# Mutating a nanobody against a Bacteroidota anti-sigma factor antagonist

The target was an anti-sigma factor antagonist from Bacteroidota, or possibly one domain of it. The site combined a helical surface of charged and hydrophobic residues with a neighbouring strand.

Target sequence: MGFSVKKEIFEKYTALTIGGSLDSSTAPQFGEEVKQVVTQNPQALVLYVEELSFMSSAGLRMLIFAKQKLGTTASLILVRPQEQLLETLRMTGLIFSVNIVDQYPE

Starting nanobody: QVQLVESGGGSVQPGGSLRLSCVVSGYTSRVLDTGWFRQVPGKGLEWVSGIKVKTGKTYYADSVKGRFTISQDNAKNTVYLQMNSLKPEDTAMYYCAAEARVNSYGTTETYWGKGTQVTVSS

This is the structural model for those sequences.
Amino acid sequence: MGFSVKKEIFEKYTALTIGGSLDSSTAPQFGEEVKQVVTQNPQALVLYVEELSFMSSAGLRMLIFAKQKLGTTASLILVRPQEQLLETLRMTGLIFSVNIVDQYPE
Amino acid sequence: QVQLVESGGGSVQPGGSLRLSCVVSGYTSRVLDTGWFRQVPGKGLEWVSGIKVKTGKTYYADSVKGRFTISQDNAKNTVYLQMNSLKPEDTAMYYCAAEARVNSYGTTETYWGKGTQVTVSS
Repeated sequence: MGFSVKKEIFEKYTALTIGGSLDSSTAPQFGEEVKQVVTQNPQALVLYVEELSFMSSAGLRMLIFAKQKLGTTASLILVRPQEQLLETLRMTGLIFSVNIVDQYPE
Repeated sequence: QVQLVESGGGSVQPGGSLRLSCVVSGYTSRVLDTGWFRQVPGKGLEWVSGIKVKTGKTYYADSVKGRFTISQDNAKNTVYLQMNSLKPEDTAMYYCAAEARVNSYGTTETYWGKGTQVTVSS
């Protein structure tokens, strides 16, 4: 199954469900969704990433961008990340900048 | 829920060494990852190093690889940052951080210390 992103807007958060590989060819699509979400000043941006098997440096740059734009007033939440993604987050220090959960909403 | 207290900062000449300590207290069994960040006044936080508590695997920013070593003593709930071959550009406020579970749904949050100053100058 190839790359997919699905956006759902809720009262207090916006969700992006992401699957496949987030690489240099697919990061622009992900980036457009992130840019739209952060301009709406949500309380949280929630990424459902259970089916996301790979994230490149381009994808990571968009996560960093999202966190910078959300600032300290909004949460960046990752739901059920695969171990490979967790390892990537540790290698860049992003593990300390996101909330990781088993399910959302709780 | 989790509290962090850094110590060991100070002034040192270029080429010198310092060892920072971070004592973690509270619900320490919930801590998954710990690490160090630094901040120069007027600039953003820069990640320095991290350690996965369960396995002890270590991670470093490129700017400190080969010079800094993160370690942990889980019996003392303490994380260390050994800083060797210090350069003037390492001057910053150093913060300890911990990512910990905060509920039964596996939600994580990051807790921060108050920081300890490191100054490298001749």

All structures and binding effects here were computed, so they are presumably sensible estimates, but none was measured. Numbering runs sequentially along each chain, without an antibody scheme.

In the starting model, binder D33, K52, K57 and Y59 met the charged target residues E83, E87 and R90. Framework and loop residues surrounded target F96, while CDR3 ran along the target strand at N99 to V101. Each step mutated the template, meaning the best design up to that point.

## 1. T34L/Y105P

T34L in CDR1 and Y105P in CDR3 were together predicted to leave binding about the same. Binder position 34 only grazed target F96, before and after. Binder Y105 had contacted target Q103 and E106 and shared a backbone hydrogen bond with D102, whereas proline just brushed D102. Either those contacts mattered little or something offset their loss. The starting design remained the template.

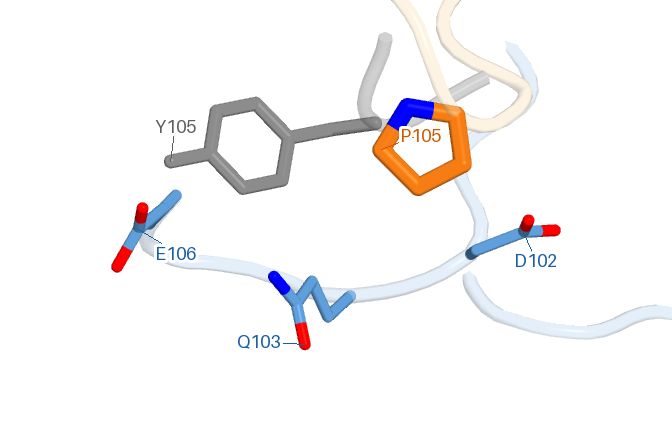
Y105P beside target D102, Q103 and E106, with the old side chain gray, the new one orange and target residues blue. In every panel, a dashed line is a polar contact in that particular model; the text counts only contacts that most of the models share.

## 2. K57R/Y59D

The CDR2 pair K57R/Y59D was predicted to impair binding severely. Binder K57 had formed a salt bridge with target E87, while binder Y59 hydrogen-bonded to that glutamate and lay against target R90 and M91. The variant could not be placed reliably. Arginine preserves the positive charge, so the likelier culprit was aspartate, which removed the ring and put an acid near E87.

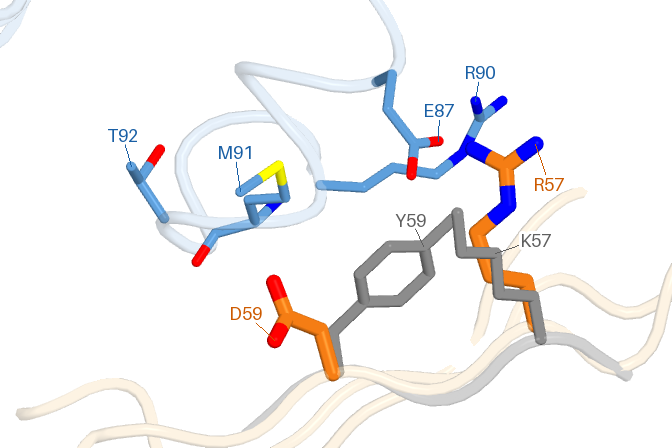
K57R/Y59D overlaid on the template's pose, with target E87, R90, M91 and T92.

## 3. K52R/Y59W

With K52R/Y59W, also in CDR2, predicted binding fell sharply. Binder R52 stayed against the like-charged target R90 but lacked the lysine's salt bridge to target E83. Tryptophan still covered target R90 and M91 but made no hydrogen bond to E87, and binder D33 lost its packing against R90. The missing polar links plausibly contributed, though the two mutations were not separated.

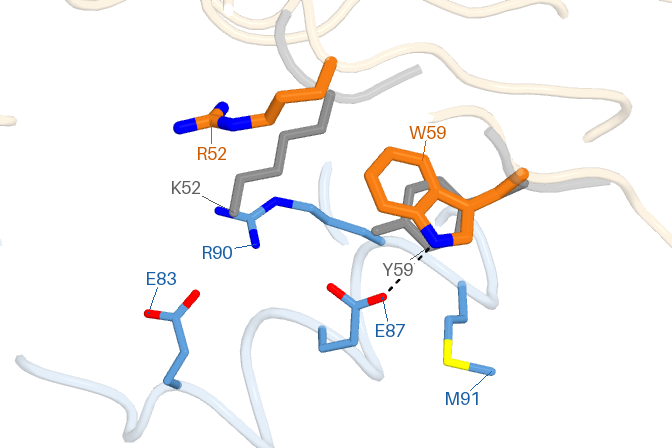
K52R/Y59W with target E83, E87, R90 and M91.

## 4. T34I/Y105G

Combining T34I in CDR1 with Y105G in CDR3 was predicted to improve binding. Isoleucine, like threonine, had only marginal contact with target F96. Glycine gave up the tyrosine's interactions and merely skimmed target D102, so the contacts did not explain the gain. Better internal packing or a freer loop might have helped, but removing the tyrosine had not been enough in step 1. Both mutations entered the template.

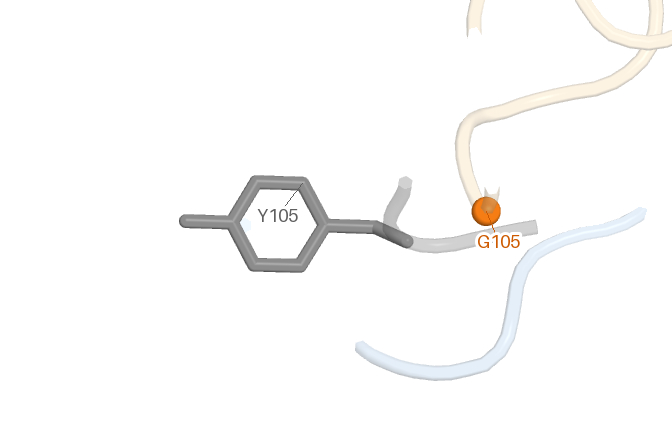
Y105G with the previous binder overlaid on the variant's pose, and no target residue near enough to draw.

## 5. Y59W/R101G

Y59W in CDR2, paired with R101G in CDR3, was predicted to impair binding. Tryptophan again kept contact with target R90 and M91 while losing the hydrogen bond to E87. Binder R101 had lightly touched target I100 and D102, and glycine made no lasting contact, although binder G106 gained a backbone hydrogen bond to D102. Together with step 3, this suggested that an aromatic ring without the tyrosine hydroxyl was insufficient.

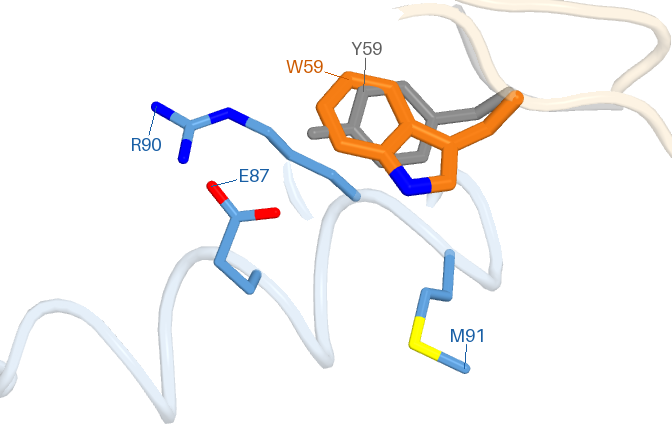
Y59W alongside target E87, R90 and M91.

## 6. K52D/R101N

A large loss of binding was predicted for K52D in CDR2 with R101N in CDR3. Aspartate turned the like-charge pairing with target R90 into a salt bridge, but gave up the bridge to target E83. Binder N101 had no persistent contact. The link to E83 may have been worth more than relieving the repulsion, though loss of binder R101 could also have contributed.

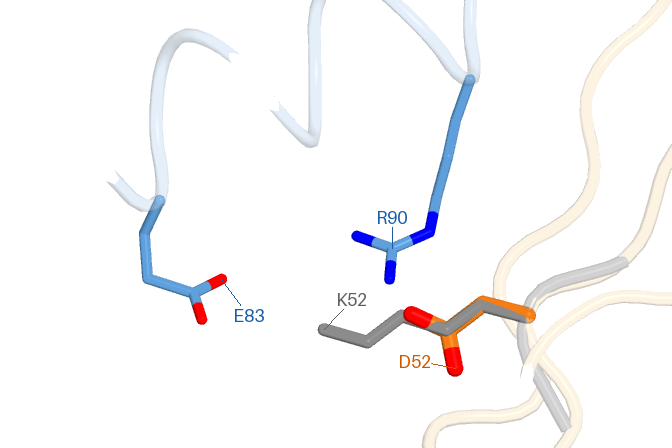
K52D with target E83 and R90.

## 7. D33G/R101S

D33G in CDR1 with R101S in CDR3 was predicted to impair binding greatly. Binder D33 had formed a salt bridge with target R90 and rested against R90, I95 and F96. Glycine only grazed F96, and serine held no stable contact.

Elsewhere, binder E99 gained contact with target I95, and binder T107 switched its hydrogen bond from target E106 to D102. Binder W47 lost contact with target F96, and binder T108 lost its backbone bond to target N99. Removal of the aspartate seemed the most direct explanation, but it was not isolated.

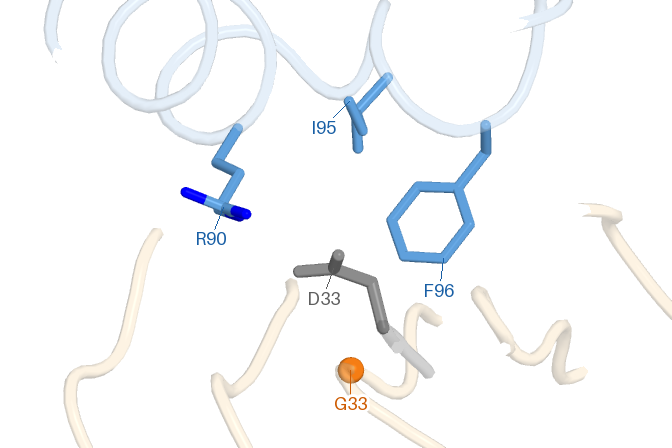
D33G near target R90, I95 and F96.

## 8. T107S

The CDR3 mutation T107S made little difference to predicted binding. Serine still lay against target V101 but dropped the hydrogen bond to target E106, while binder E99 picked up contact with target I95. Neither the threonine methyl group nor that hydrogen bond appeared essential. The template kept threonine.

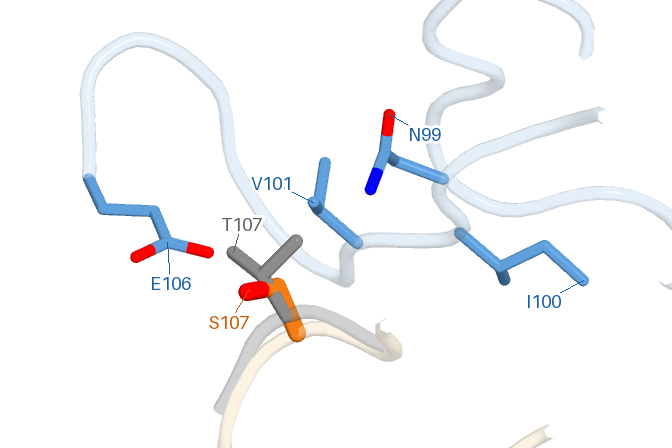
T107S with target N99, I100, V101 and E106.

## 9. Y59D/T108P

For Y59D in CDR2 plus T108P in CDR3, the prediction was much weaker binding. No dependable pose emerged. In the template, binder T108 lay against target I100 and made hydrogen bonds with N99 and I100, including backbone pairing with the latter. Proline lacks an amide hydrogen and could have disrupted this arrangement. However, aspartate also removed the tyrosine that engaged target E87, R90 and M91, so either mutation might have sufficed.

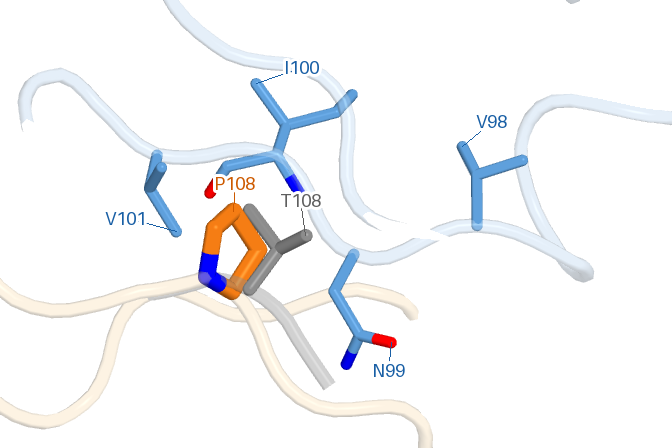
T108P overlaid on the template's pose, with target V98, N99, I100 and V101.

## 10. T108M

Predicted binding was essentially unchanged by T108M in CDR3. Methionine kept the packing and backbone pairing with target I100 and reached target L86, but lost the threonine's other hydrogen bonds. Binder G106 and T107 gained hydrogen bonds to target D102, binder E99 met target I95, and binder W47 lost contact with target F96. The side chain seemed replaceable when backbone pairing survived. The mutation was not carried forward.

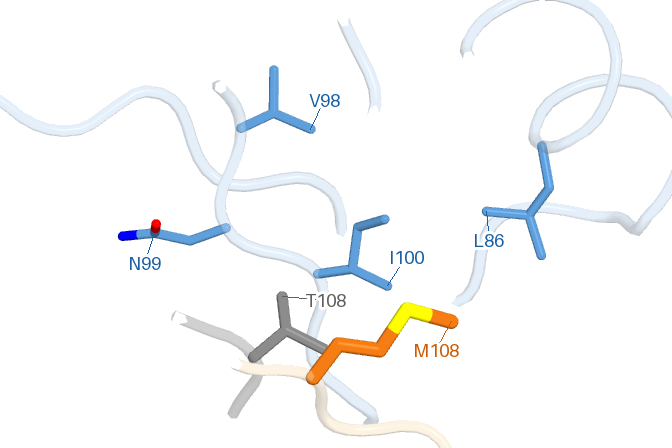
T108M beside target L86, V98, N99 and I100.

## 11. G35P

G35P in CDR1 was predicted to impair binding severely. Glycine had made only slight contact with target F96, and the variant had no trustworthy placement. So small a contact hardly explained the result. Proline may have distorted the nanobody's backbone or crowded the space around the target's phenyl ring.

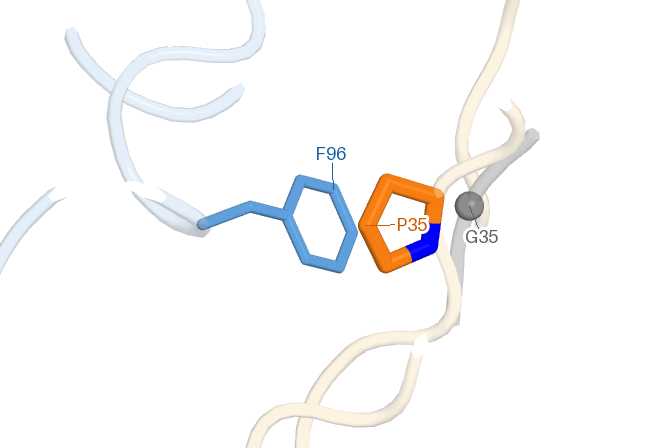
G35P superimposed on the template's pose, next to target F96.

## 12. Y59K

On its own, Y59K in CDR2 caused a steep drop in predicted binding. The tyrosine had hydrogen-bonded to target E87 and covered R90 and M91, whereas the lysine variant could not be positioned with confidence. Lysine could in principle pair with E87, but it lacks a flat ring and would bring positive charge near R90. This step gave the most direct evidence that the tyrosine mattered.

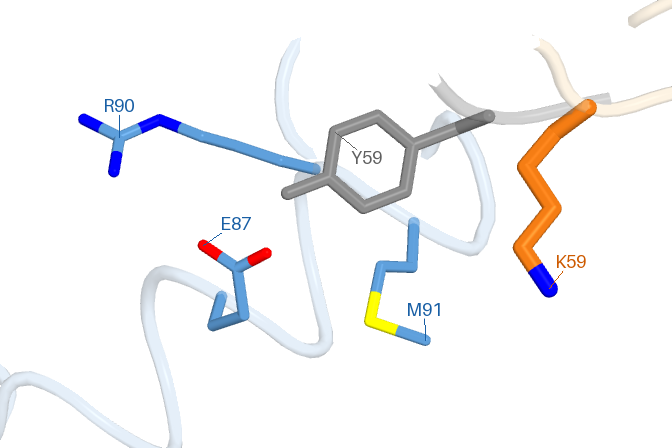
Y59K with target E87, R90 and M91.

## 13. D33L/E99G

D33L in CDR1 and E99G in CDR3 were jointly predicted to impair binding strongly. Leucine retained contact with target I95 and F96 but no longer engaged R90. Binder E99 had rested against target F96, which glycine scarcely reached. The salt bridge from binder K52 to target E83 and the backbone bond from binder T108 to target N99 also disappeared. Lost charge pairing and thinner cover for F96 were both plausible causes.

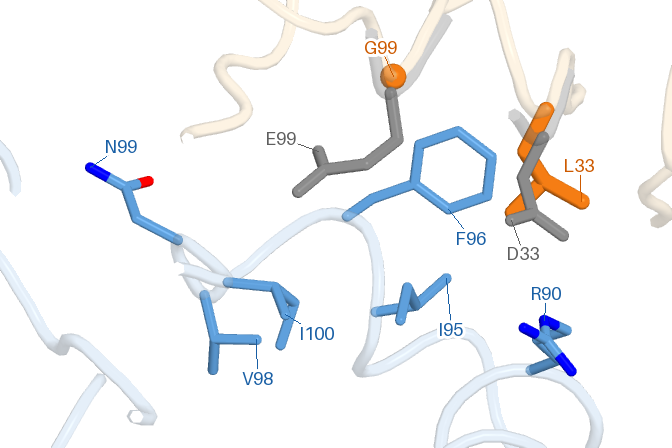
D33L/E99G among target R90, I95, F96, V98, N99 and I100.

## 14. D33E

The CDR1 mutation D33E was predicted to weaken binding greatly. Glutamate kept the salt bridge to target R90 and the packing against R90, I95 and F96, so the contacts offered no explanation. Its extra methylene may have fitted poorly in a confined space, which would make length important here as well as charge.

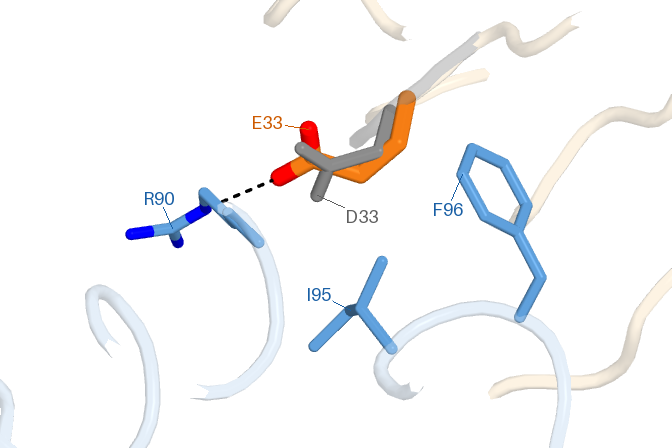
D33E beside target R90, I95 and F96.

## 15. E99L

E99L in CDR3 was predicted to improve binding. In the template, glutamate had contacted target F96. Leucine lay against both I95 and F96, although binder W47 lost its contact with F96. Glutamate had also reached I95 in steps 8 and 10 without a net benefit, so the gain probably came from replacing a charge with a nonpolar side chain beside these hydrophobic residues. E99L joined the template.

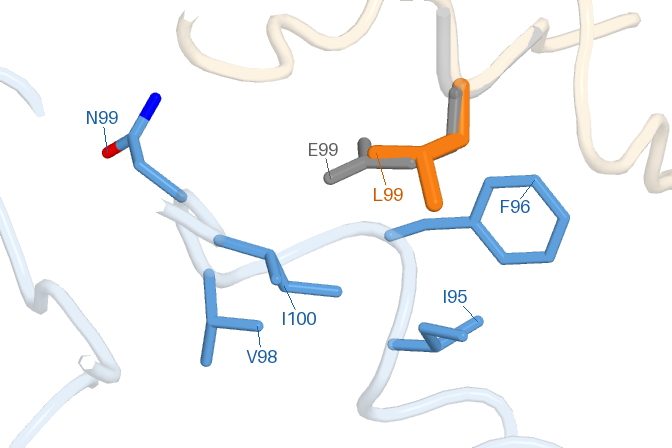
E99L with target I95, F96, V98, N99 and I100.

## 16. D33N/A97Q

Introducing D33N in CDR1 and A97Q in CDR3 was predicted to impair binding heavily. The model found no reliable arrangement for the complex. Asparagine resembles aspartate in size but cannot form its salt bridge with target R90. Binder A97 had just brushed target F96, and the larger glutamine might have crowded it. The two effects could not be told apart.

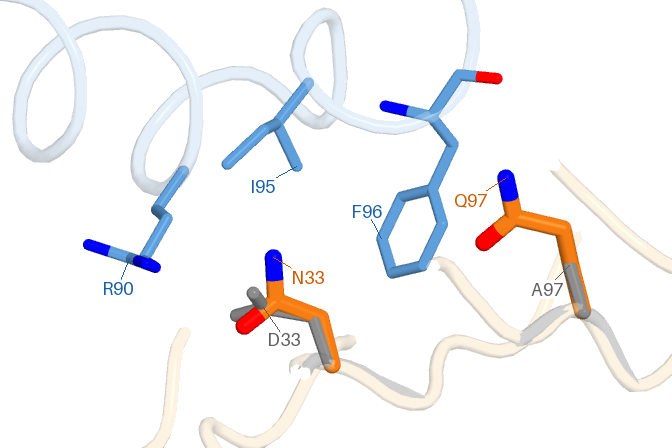
D33N/A97Q overlaid on the template's pose, with target R90, I95 and F96.

## 17. G35N/T107S

G35N in CDR1 with T107S in CDR3 gave far poorer predicted binding. Asparagine lost the glycine's faint contact with target F96, and binder T110 lost its hydrogen bond to the F96 backbone. Serine exchanged contact with target V101 for a hydrogen bond to target E106. Since T107S alone had been neutral on an earlier template, G35N was the likelier cause, consistent with little room at that position.

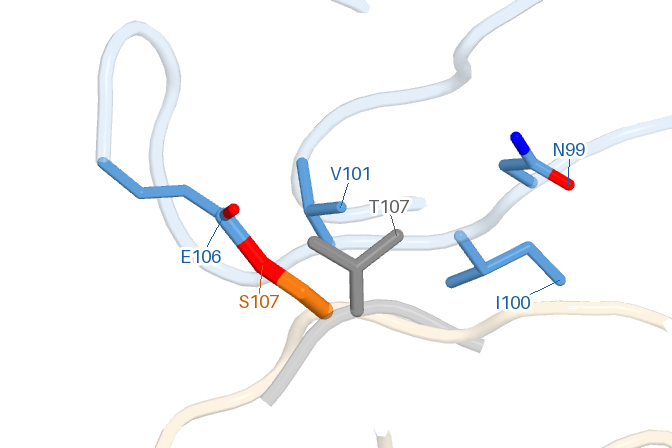
T107S alongside target N99, I100, V101 and E106.

## The resulting design

The best design came from step 15 and carried T34I/E99L/Y105G. It was predicted to bind far better than the starting nanobody, and its interface was modelled with confidence.

Final nanobody: QVQLVESGGGSVQPGGSLRLSCVVSGYTSRVLDIGWFRQVPGKGLEWVSGIKVKTGKTYYADSVKGRFTISQDNAKNTVYLQMNSLKPEDTAMYYCAALARVNSGGTTETYWGKGTQVTVSS

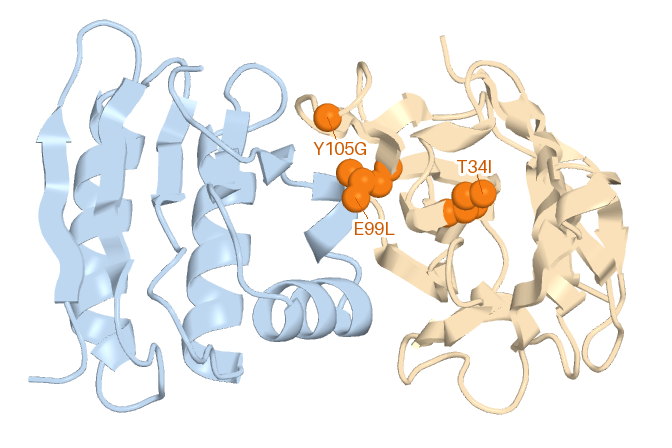
The whole final complex, with the target pale blue, the binder pale orange and the side chains changed from the start as orange spheres.

## What this target wants from a binder

Along the target's charged helix, the predictions favored closely matched partners: a short acid at binder position 33 for target R90, and tyrosine at 59 to hydrogen-bond with target E87 while covering R90 and M91. Binder lysines 52 and 57 paired with target E83 and E87, though neither was mutated alone.

Around target I95 and F96, the predictions favored nonpolar surface, supplied by binder L99 and F37, with binder W47 covering nearby target M91 to G93. Glycine at binder position 35, and possibly alanine at 97, seemed to leave room for F96. Binder T108 and T110 hydrogen-bonded to the target backbone at I100 and F96, and serine at 107 or methionine at 108 was tolerated. Binder I34 and G105 were favored as a pair, for unclear reasons.

The predictions argued against replacing binder D33 or Y59, even with similar residues, and against enlarging G35. Less certainly, they also disfavored breaking the salt bridge to target E83 or putting proline where CDR3 paired with the target strand.